Biochemist: The target is an archaeal Activator of Hsp90 ATPase homologue 1/2-like C-terminal domain-containing protein.

Target sequence: MATTIRQTVAFDAPPHAVFEALLDSRKHSAFTGQKASISRKVGGNVSAGEGYIHGRNLRIEQDKVIVQSWRTTDFKESDPDSQVMFHFSKKGDGTRLMFVHSKVPDRLAEEFRQGWIDYYWVPLKAYLESPTA

Starting binder: DSEKEEELRALFAEYAEIVSRANERGEKLTDEERARLDEIKERIAELRTTVDPSDLTTDDFFDIADEHGDEESRYAVLELLYFGVV

Predicted complex (target, then binder):
Amino acid sequence: MATTIRQTVAFDAPPHAVFEALLDSRKHSAFTGQKASISRKVGGNVSAGEGYIHGRNLRIEQDKVIVQSWRTTDFKESDPDSQVMFHFSKKGDGTRLMFVHSKVPDRLAEEFRQGWIDYYWVPLKAYLESPTA
Amino acid sequence: DSEKEEELRALFAEYAEIVSRANERGEKLTDEERARLDEIKERIAELRTTVDPSDLTTDDFFDIADEHGDEESRYAVLELLYFGVV
Repeated sequence: MATTIRQTVAFDAPPHAVFEALLDSRKHSAFTGQKASISRKVGGNVSAGEGYIHGRNLRIEQDKVIVQSWRTTDFKESDPDSQVMFHFSKKGDGTRLMFVHSKVPDRLAEEFRQGWIDYYWVPLKAYLESPTA
Repeated sequence: DSEKEEELRALFAEYAEIVSRANERGEKLTDEERARLDEIKERIAELRTTVDPSDLTTDDFFDIADEHGDEESRYAVLELLYFGVV
């Protein structure tokens, strides 16, 4: 059995900045505090969380959509990859992120639901919206 | 093919409307509604085997969901568009 996680998040940064923070290896590493190595090409490898997360880019529409296959070291070998979608739309001067994580093993769903908030959305807001002067 | 693109738009619109009506009721989808959504998914999958992927744009189909103004319809369209293809 599999679960779908859906989370809507607002950022006070334009879509390009949010998109780049998620796709660019250095920015991703900076806001999560853990090493990420992410190809910018469709079919390219994705690694994040210092190797905890692995996947591939399945679809990239500049500043609008990123779709990736996605698994962690907590997945069983028999578990198929899950999928994540990041959809970015303009909301005023900022961004509405609509996030979907589908095919999540039921046993991991609640941990991942909270994990996305704690390890991604909260620190990403701080990274993008803090004065960097 | 404009005829297939028109059918796709109509199918996405119907999908979004069914989801929006269930959300307005504050109730889960009925068995009939779920069966119709499954039929729509199957027809969209069939049409996509004969439509150039470059002819499908996110903005066109996402605008259909925005007419309803609810998150459930927006998610339904996004998932249908990106996970129904991938």

Structural biologist: All structures and binding effects here are computed, not measured.

Biochemist: The first trial changes the binder's fourth helix: Y to F at position 75, E to Q at 79, Y to L at 82 and F to Y at 83. How does that affect recognition?

Structural biologist: On the target, Y75 hydrogen-bonds to Q7 and T8, E79 forms a salt bridge with R6, Y82 hydrogen-bonds to E61, and F83 rests against M85 and V100. Predicted recognition suffers greatly, with no reliable pose. Losing several polar links together may be responsible. The starting design remains the reference.

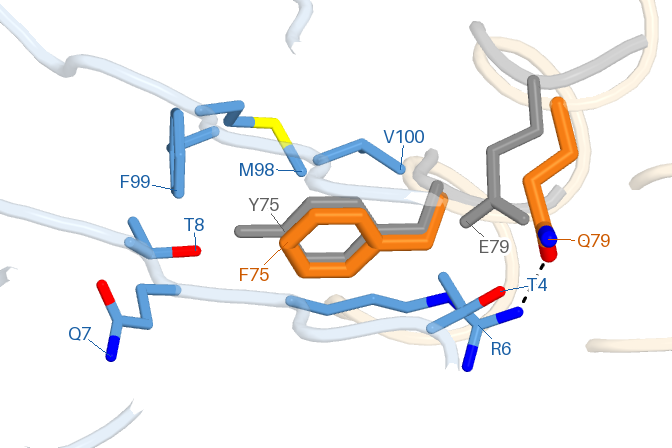
Replacements at binder positions 75 (Y to F) and 79 (E to Q) near target R6 and T8, with old side chains gray, new ones orange and target residues blue. Throughout, dashed lines are the polar contacts of just the one model drawn; the text goes by what most predictions agree on, which may be fewer bonds.

Biochemist: Tell me whether D to Y at position 59, Y to G at 75 and L to I at 78 affect binding.

Structural biologist: D59 pairs with target K64, while Y75 and L78 both touch target M98. Predicted binding weakens sharply, and the binder's placement becomes uncertain. Glycine removes a whole ring and favors helices poorly, which could contribute.

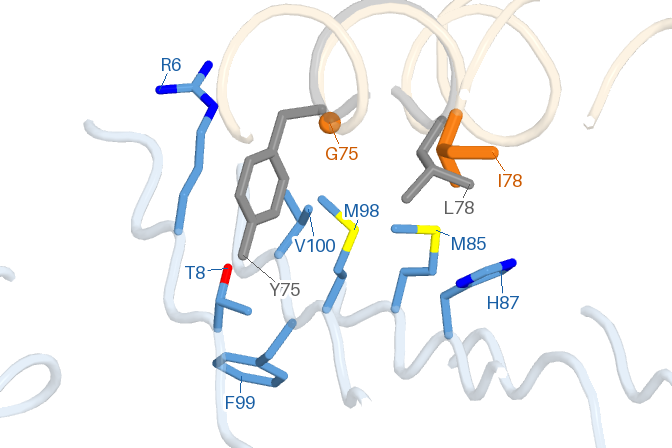
Y to G at 75 and L to I at 78, overlaid on the earlier pose, near target R6, M85 and M98.

Biochemist: How does the variant with F to Y at position 62, Y to N at 75 and F to I at 83 fare?

Structural biologist: The old rings cover the target's strands: F62 at H87 and M98, Y75 at R6, M98 and V100, and F83 around M85. It is predicted to fare much worse, without a dependable pose. The smaller N75 and I83 probably cover that surface less well.

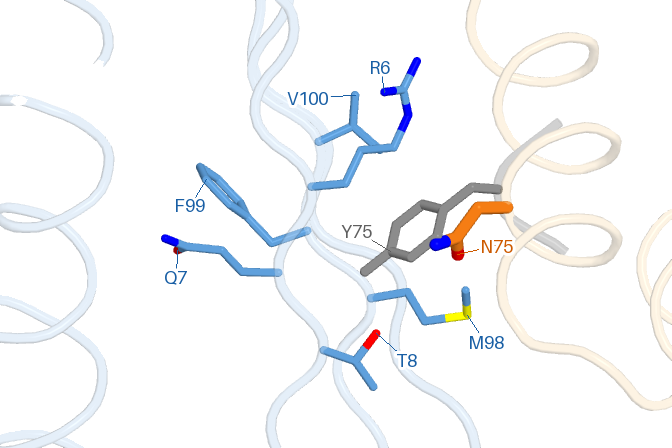
Y to N at 75, overlaid on the earlier pose, near target R6, M98 and V100.

Biochemist: With T to S at position 58, R to Q at 74, and Y to F at both 75 and 82, would binding remain the same?

Structural biologist: T58 and Y82 hydrogen-bond to target E61, Y75 to target Q7 and T8, and R74 sits near target R96. No, binding is predicted to increase, and this becomes the reference. Q74 hydrogen-bonds to R96, replacing a likely repulsion between positive charges. S58 adds a backbone hydrogen bond with E61, and both phenylalanines keep most of their packing. The tyrosine hydroxyls seem dispensable, though no replacement can take sole credit.

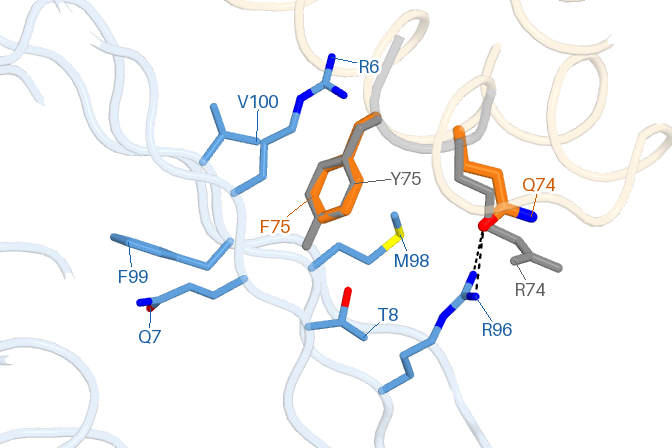
Y to F at 75 and R to Q at 74, near target R6, R96 and M98.

Biochemist: Briefly: E to L at position 5, N to D at 23, L to I at 56, F to D at 62, and binding?

Structural biologist: E5 and N23 lie off the interface, the backbone of loop residue L56 hydrogen-bonds to target R59, and F62 touches target H87. The set improves predicted binding and is carried forward. I56 keeps the backbone bond. D62 only grazes target K64 and H87, but binder F61 now meets H87, perhaps standing in for the lost ring.

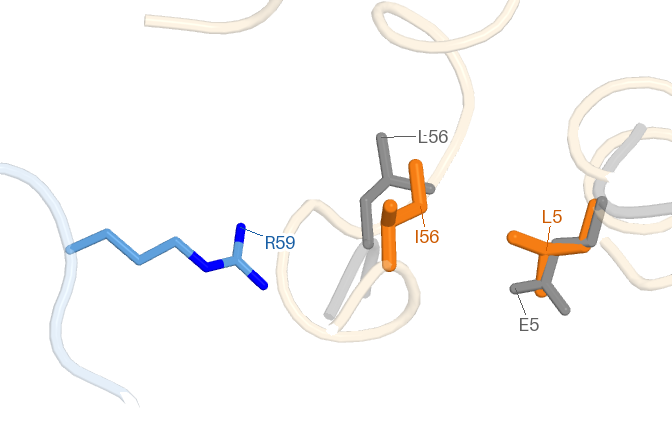
L to I at 56 and E to L at 5, with target R59.

Biochemist: Help me understand the effect of E to A at position 6, H to V at 68 and L to I at 81.

Structural biologist: None of these touches the target steadily. Predicted recognition improves, giving a new reference. The new side chains make no lasting contacts either, so the effect is presumably indirect. Binder D62 gains a hydrogen bond to target H87, and binder R48 no longer lies close to the like-charged target R59, although binder E72 loses a salt bridge with target R6.

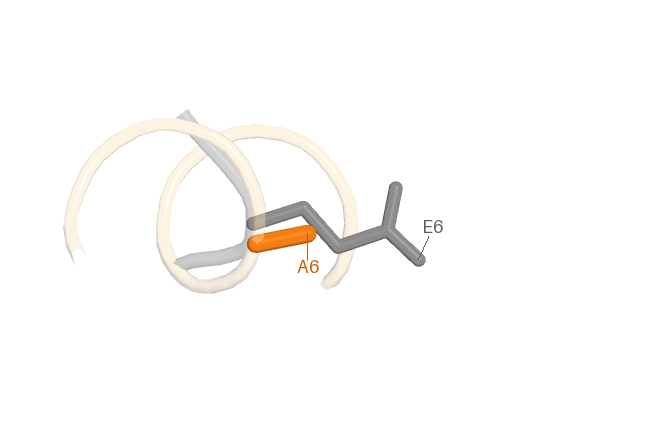
E to A at 6, with no target residue close enough to draw.

Biochemist: Do T to S at position 57, D to S at 59, E to F at 71 and E to Y at 79 affect binding?

Structural biologist: T57 brushes the target, while D59, E71 and E79 form salt bridges with target K64, R96 and R6, respectively. Predicted binding weakens greatly. S59 loses contact, F71 hardly reaches target T8, and Y79 leans on target S102. Losing all three charge pairs is the likely cause.

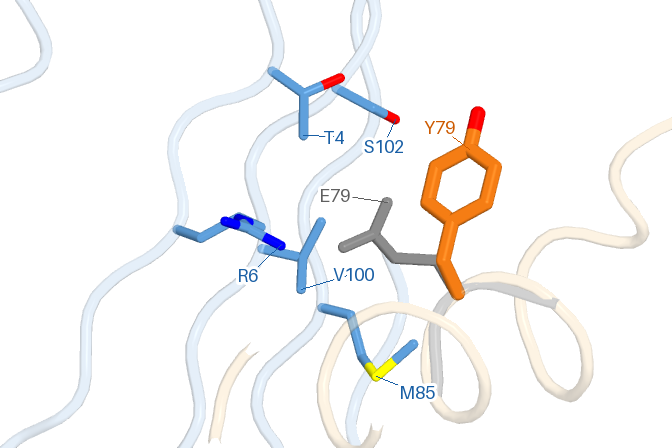
E to Y at 79, near target R6, V100 and S102.

Biochemist: How do T to A at position 57, S to D at 58, F to L at 75 and L to Y at 78 compare with the reference?

Structural biologist: T57 makes little contact, S58 hydrogen-bonds to target E61, and F75 and L78 meet target M98. The variant fares far worse in the prediction, with no trustworthy pose. D58 might repel E61, and tyrosine may be too bulky at 78.

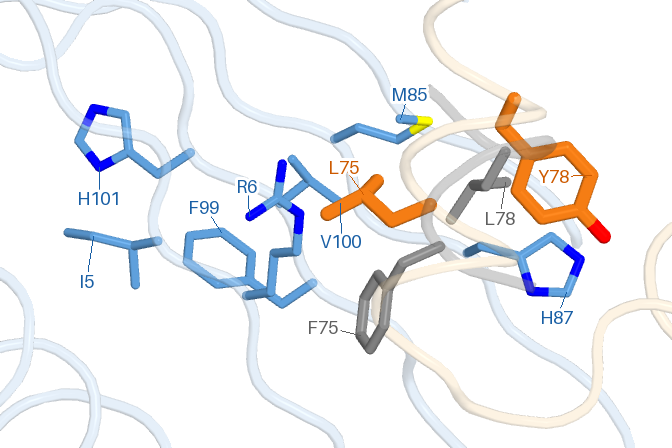
F to L at 75 and L to Y at 78, overlaid on the earlier pose, near target M85, H87 and V100.

Biochemist: Would binding stay the same with F to R at position 61, E to R at 71 and E to Q at 79?

Structural biologist: F61 lies against target H87 and M98, and the glutamates pair with target R96 and R6. No, it is expected to fall steeply, and no convincing pose emerges. Exchanging acids for added positive charge probably suits this arginine-bearing surface badly.

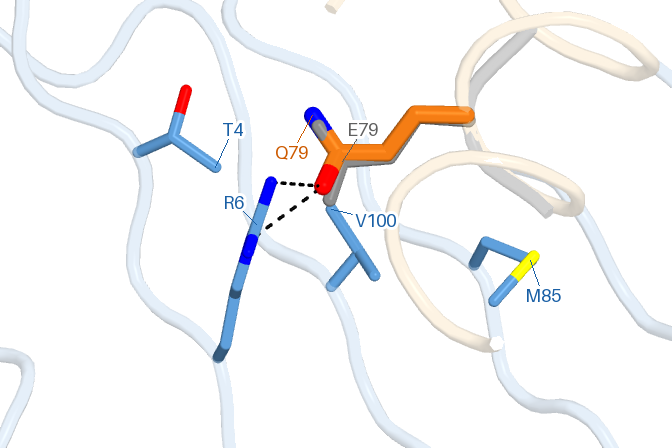
E to Q at 79, near target R6 and V100.

Biochemist: And S to T at position 58, F to R at 75 and E to A at 79?

Structural biologist: S58 bonds to target E61, while F75 and E79 both contact target R6 and V100. The set severely impairs predicted binding and leaves the pose unresolved. R75 would plausibly put a positive charge beside R6 just as its acidic partner disappears.

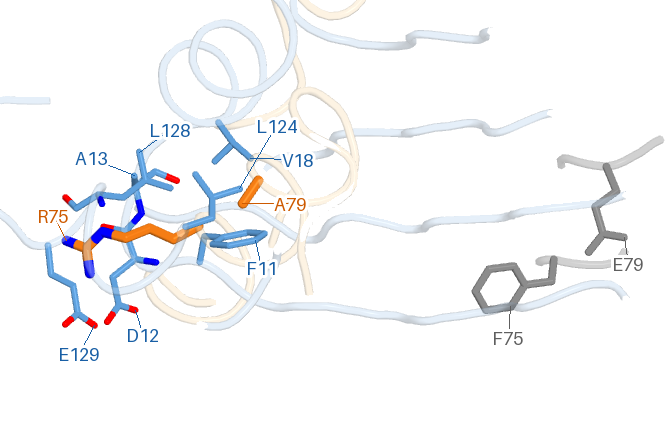
F to R at 75 and E to A at 79, overlaid on the earlier pose, with target F11, V18 and L128.

Biochemist: What do D to S at position 70, Q to K at 74, F to Y at 82 and F to M at 83 do to recognition?

Structural biologist: D70 has no steady contact, Q74 bonds to target R96, and both rings rest on target M85 and its neighbors. Predicted recognition looks essentially the same, so the reference stands. K74 loses its bond but touches target M98, Y82 regains the bond to target E61, and the flexible, nonpolar M83 keeps most of the packing. Gains and losses may cancel.

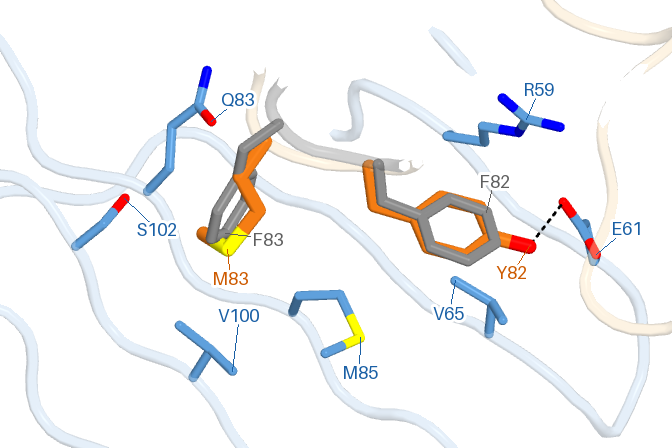
F to M at 83 and F to Y at 82, near target E61, M85 and V100.

Biochemist: Tell me whether E to A at position 32, D to E at 66 and S to A at 73 matter.

Structural biologist: All three are helical positions without steady target contact. They seem to matter: predicted binding improves, and they join the reference. No new contacts explain it. The new residues all favor helices more than the old, which might steady the fold.

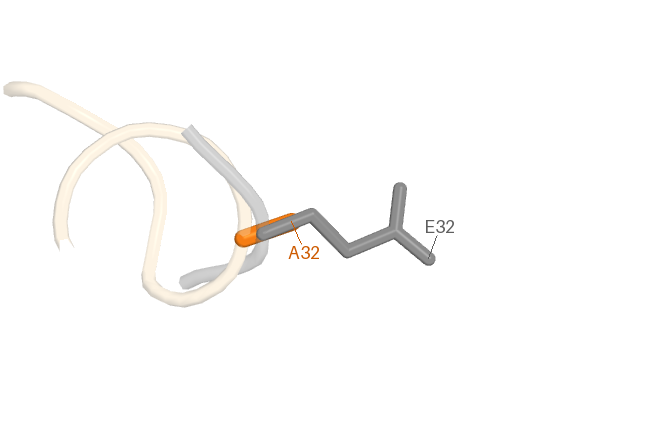
E to A at 32, with no target residue close enough to draw.

Biochemist: How do K to R at position 41, R to K at 48 and V to P at 85 fare?

Structural biologist: None of the old residues holds onto the target. The variant is predicted to fare about equally and is not kept. The new residues also stay clear of it, and the two in the second helix conserve their charge, which may explain the tolerance.

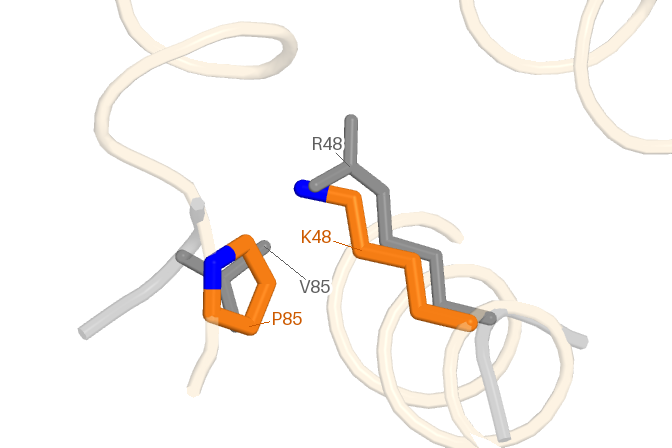
R to K at 48 and V to P at 85, with no target residue close enough to draw.

Biochemist: Given I to Y at position 56, F to M at 75, L to E at 78 and E to Y at 79, would binding be unchanged?

Structural biologist: I56 bonds through its backbone to target R59, F75 and E79 contact target R6, and L78 nestles against target M85, H87 and M98. No, the predicted decrease is large, with no credible pose. E78 would push a charge into a mostly nonpolar patch, probably compounding the loss of a ring and a salt bridge.

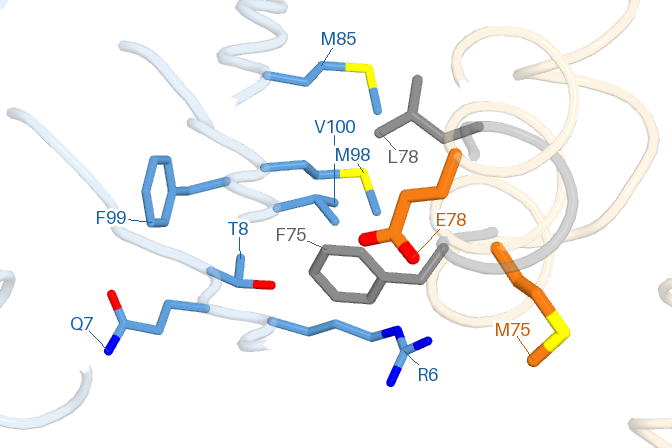
F to M at 75 and L to E at 78, overlaid on the earlier pose, near target M85, M98 and V100.

Biochemist: Briefly: I to Q at position 56, S to F at 58, F to Y at 75 and E to H at 79?

Structural biologist: On the target, I56 bonds to R59, S58 bonds to E61, F75 covers V100, and E79 pairs with R6. The set strongly impairs predicted binding. Q56 keeps the backbone bond and Y75 regains its bonds to target Q7 and T8. However, F58 trades hydrogen bonds for packing and H79 scarcely reaches R6, losses that likely dominate even though binder E72 now pairs with R6.

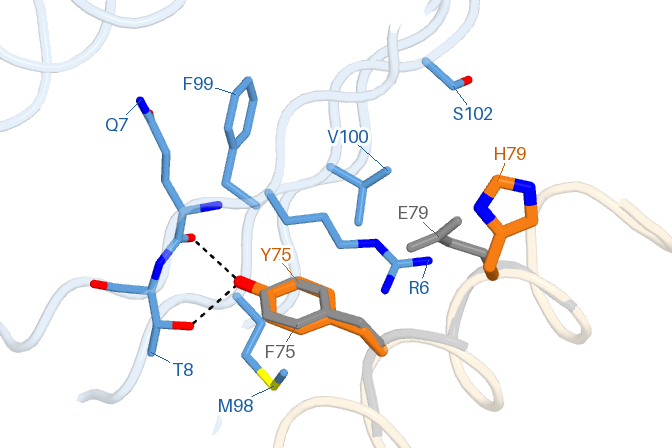
F to Y at 75 and E to H at 79, near target R6, Q7 and T8.

Biochemist: How do F to L at position 12, S to A at 20 and K to R at 41 affect recognition?

Structural biologist: They sit in the first two helices, off the interface. Predicted recognition is essentially unchanged, and the reference stays. Binder P53 gains a backbone hydrogen bond to target R59, apparently to little effect.

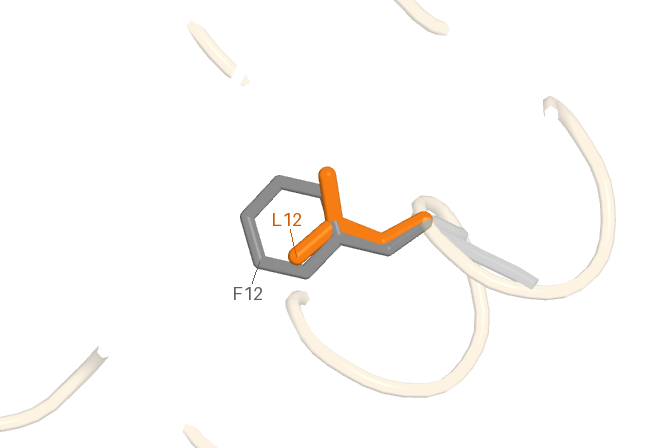
F to L at 12, with no target residue close enough to draw.

Biochemist: Which design is best overall, and what does this target want?

Structural biologist: The best combines the replacements from trials 4, 5, 6 and 12. It is predicted to bind far better than the start, with a confidently modelled interface.

Final binder: DSEKLAELRALFAEYAEIVSRADERGEKLTDAERARLDEIKERIAELRTTVDPSDITSDDFDDIAEEVGDEEAQFAVLELIFFGVV

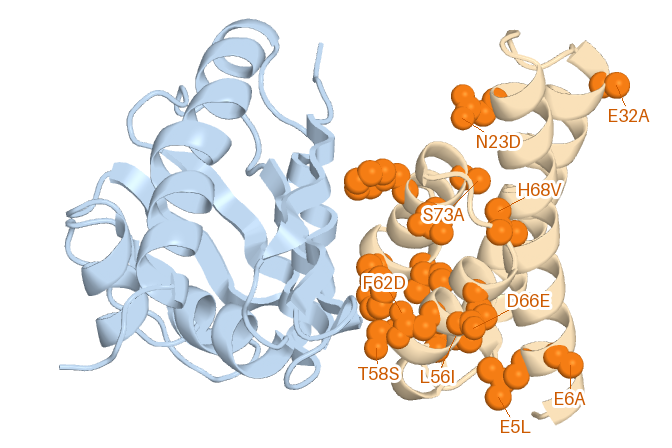
The final complex, with the target pale blue, the binder pale orange and side chains that differ from the start as orange spheres.

The predictions favor a nonpolar core of binder F61, F75, L78, F82 and F83 over the target's strands, around M85, H87, M98 and V100. Position 75 appears to need an aromatic ring, while tyrosine at 82 and methionine at 83 are tolerated in combination.

Around that core, they favor acids at binder positions 59, 71 and 79, facing target K64, R96 and R6. Hydrogen bonds complete the rim: a small serine at 58 to target E61, aspartate at 62 to target H87, neutral glutamine at 74 to target R96, and the backbone at 56 to target R59.

They argue against removing those acids, putting charge into the core, or replacing L78. Because replacements always come in groups, each of these preferences is an inference.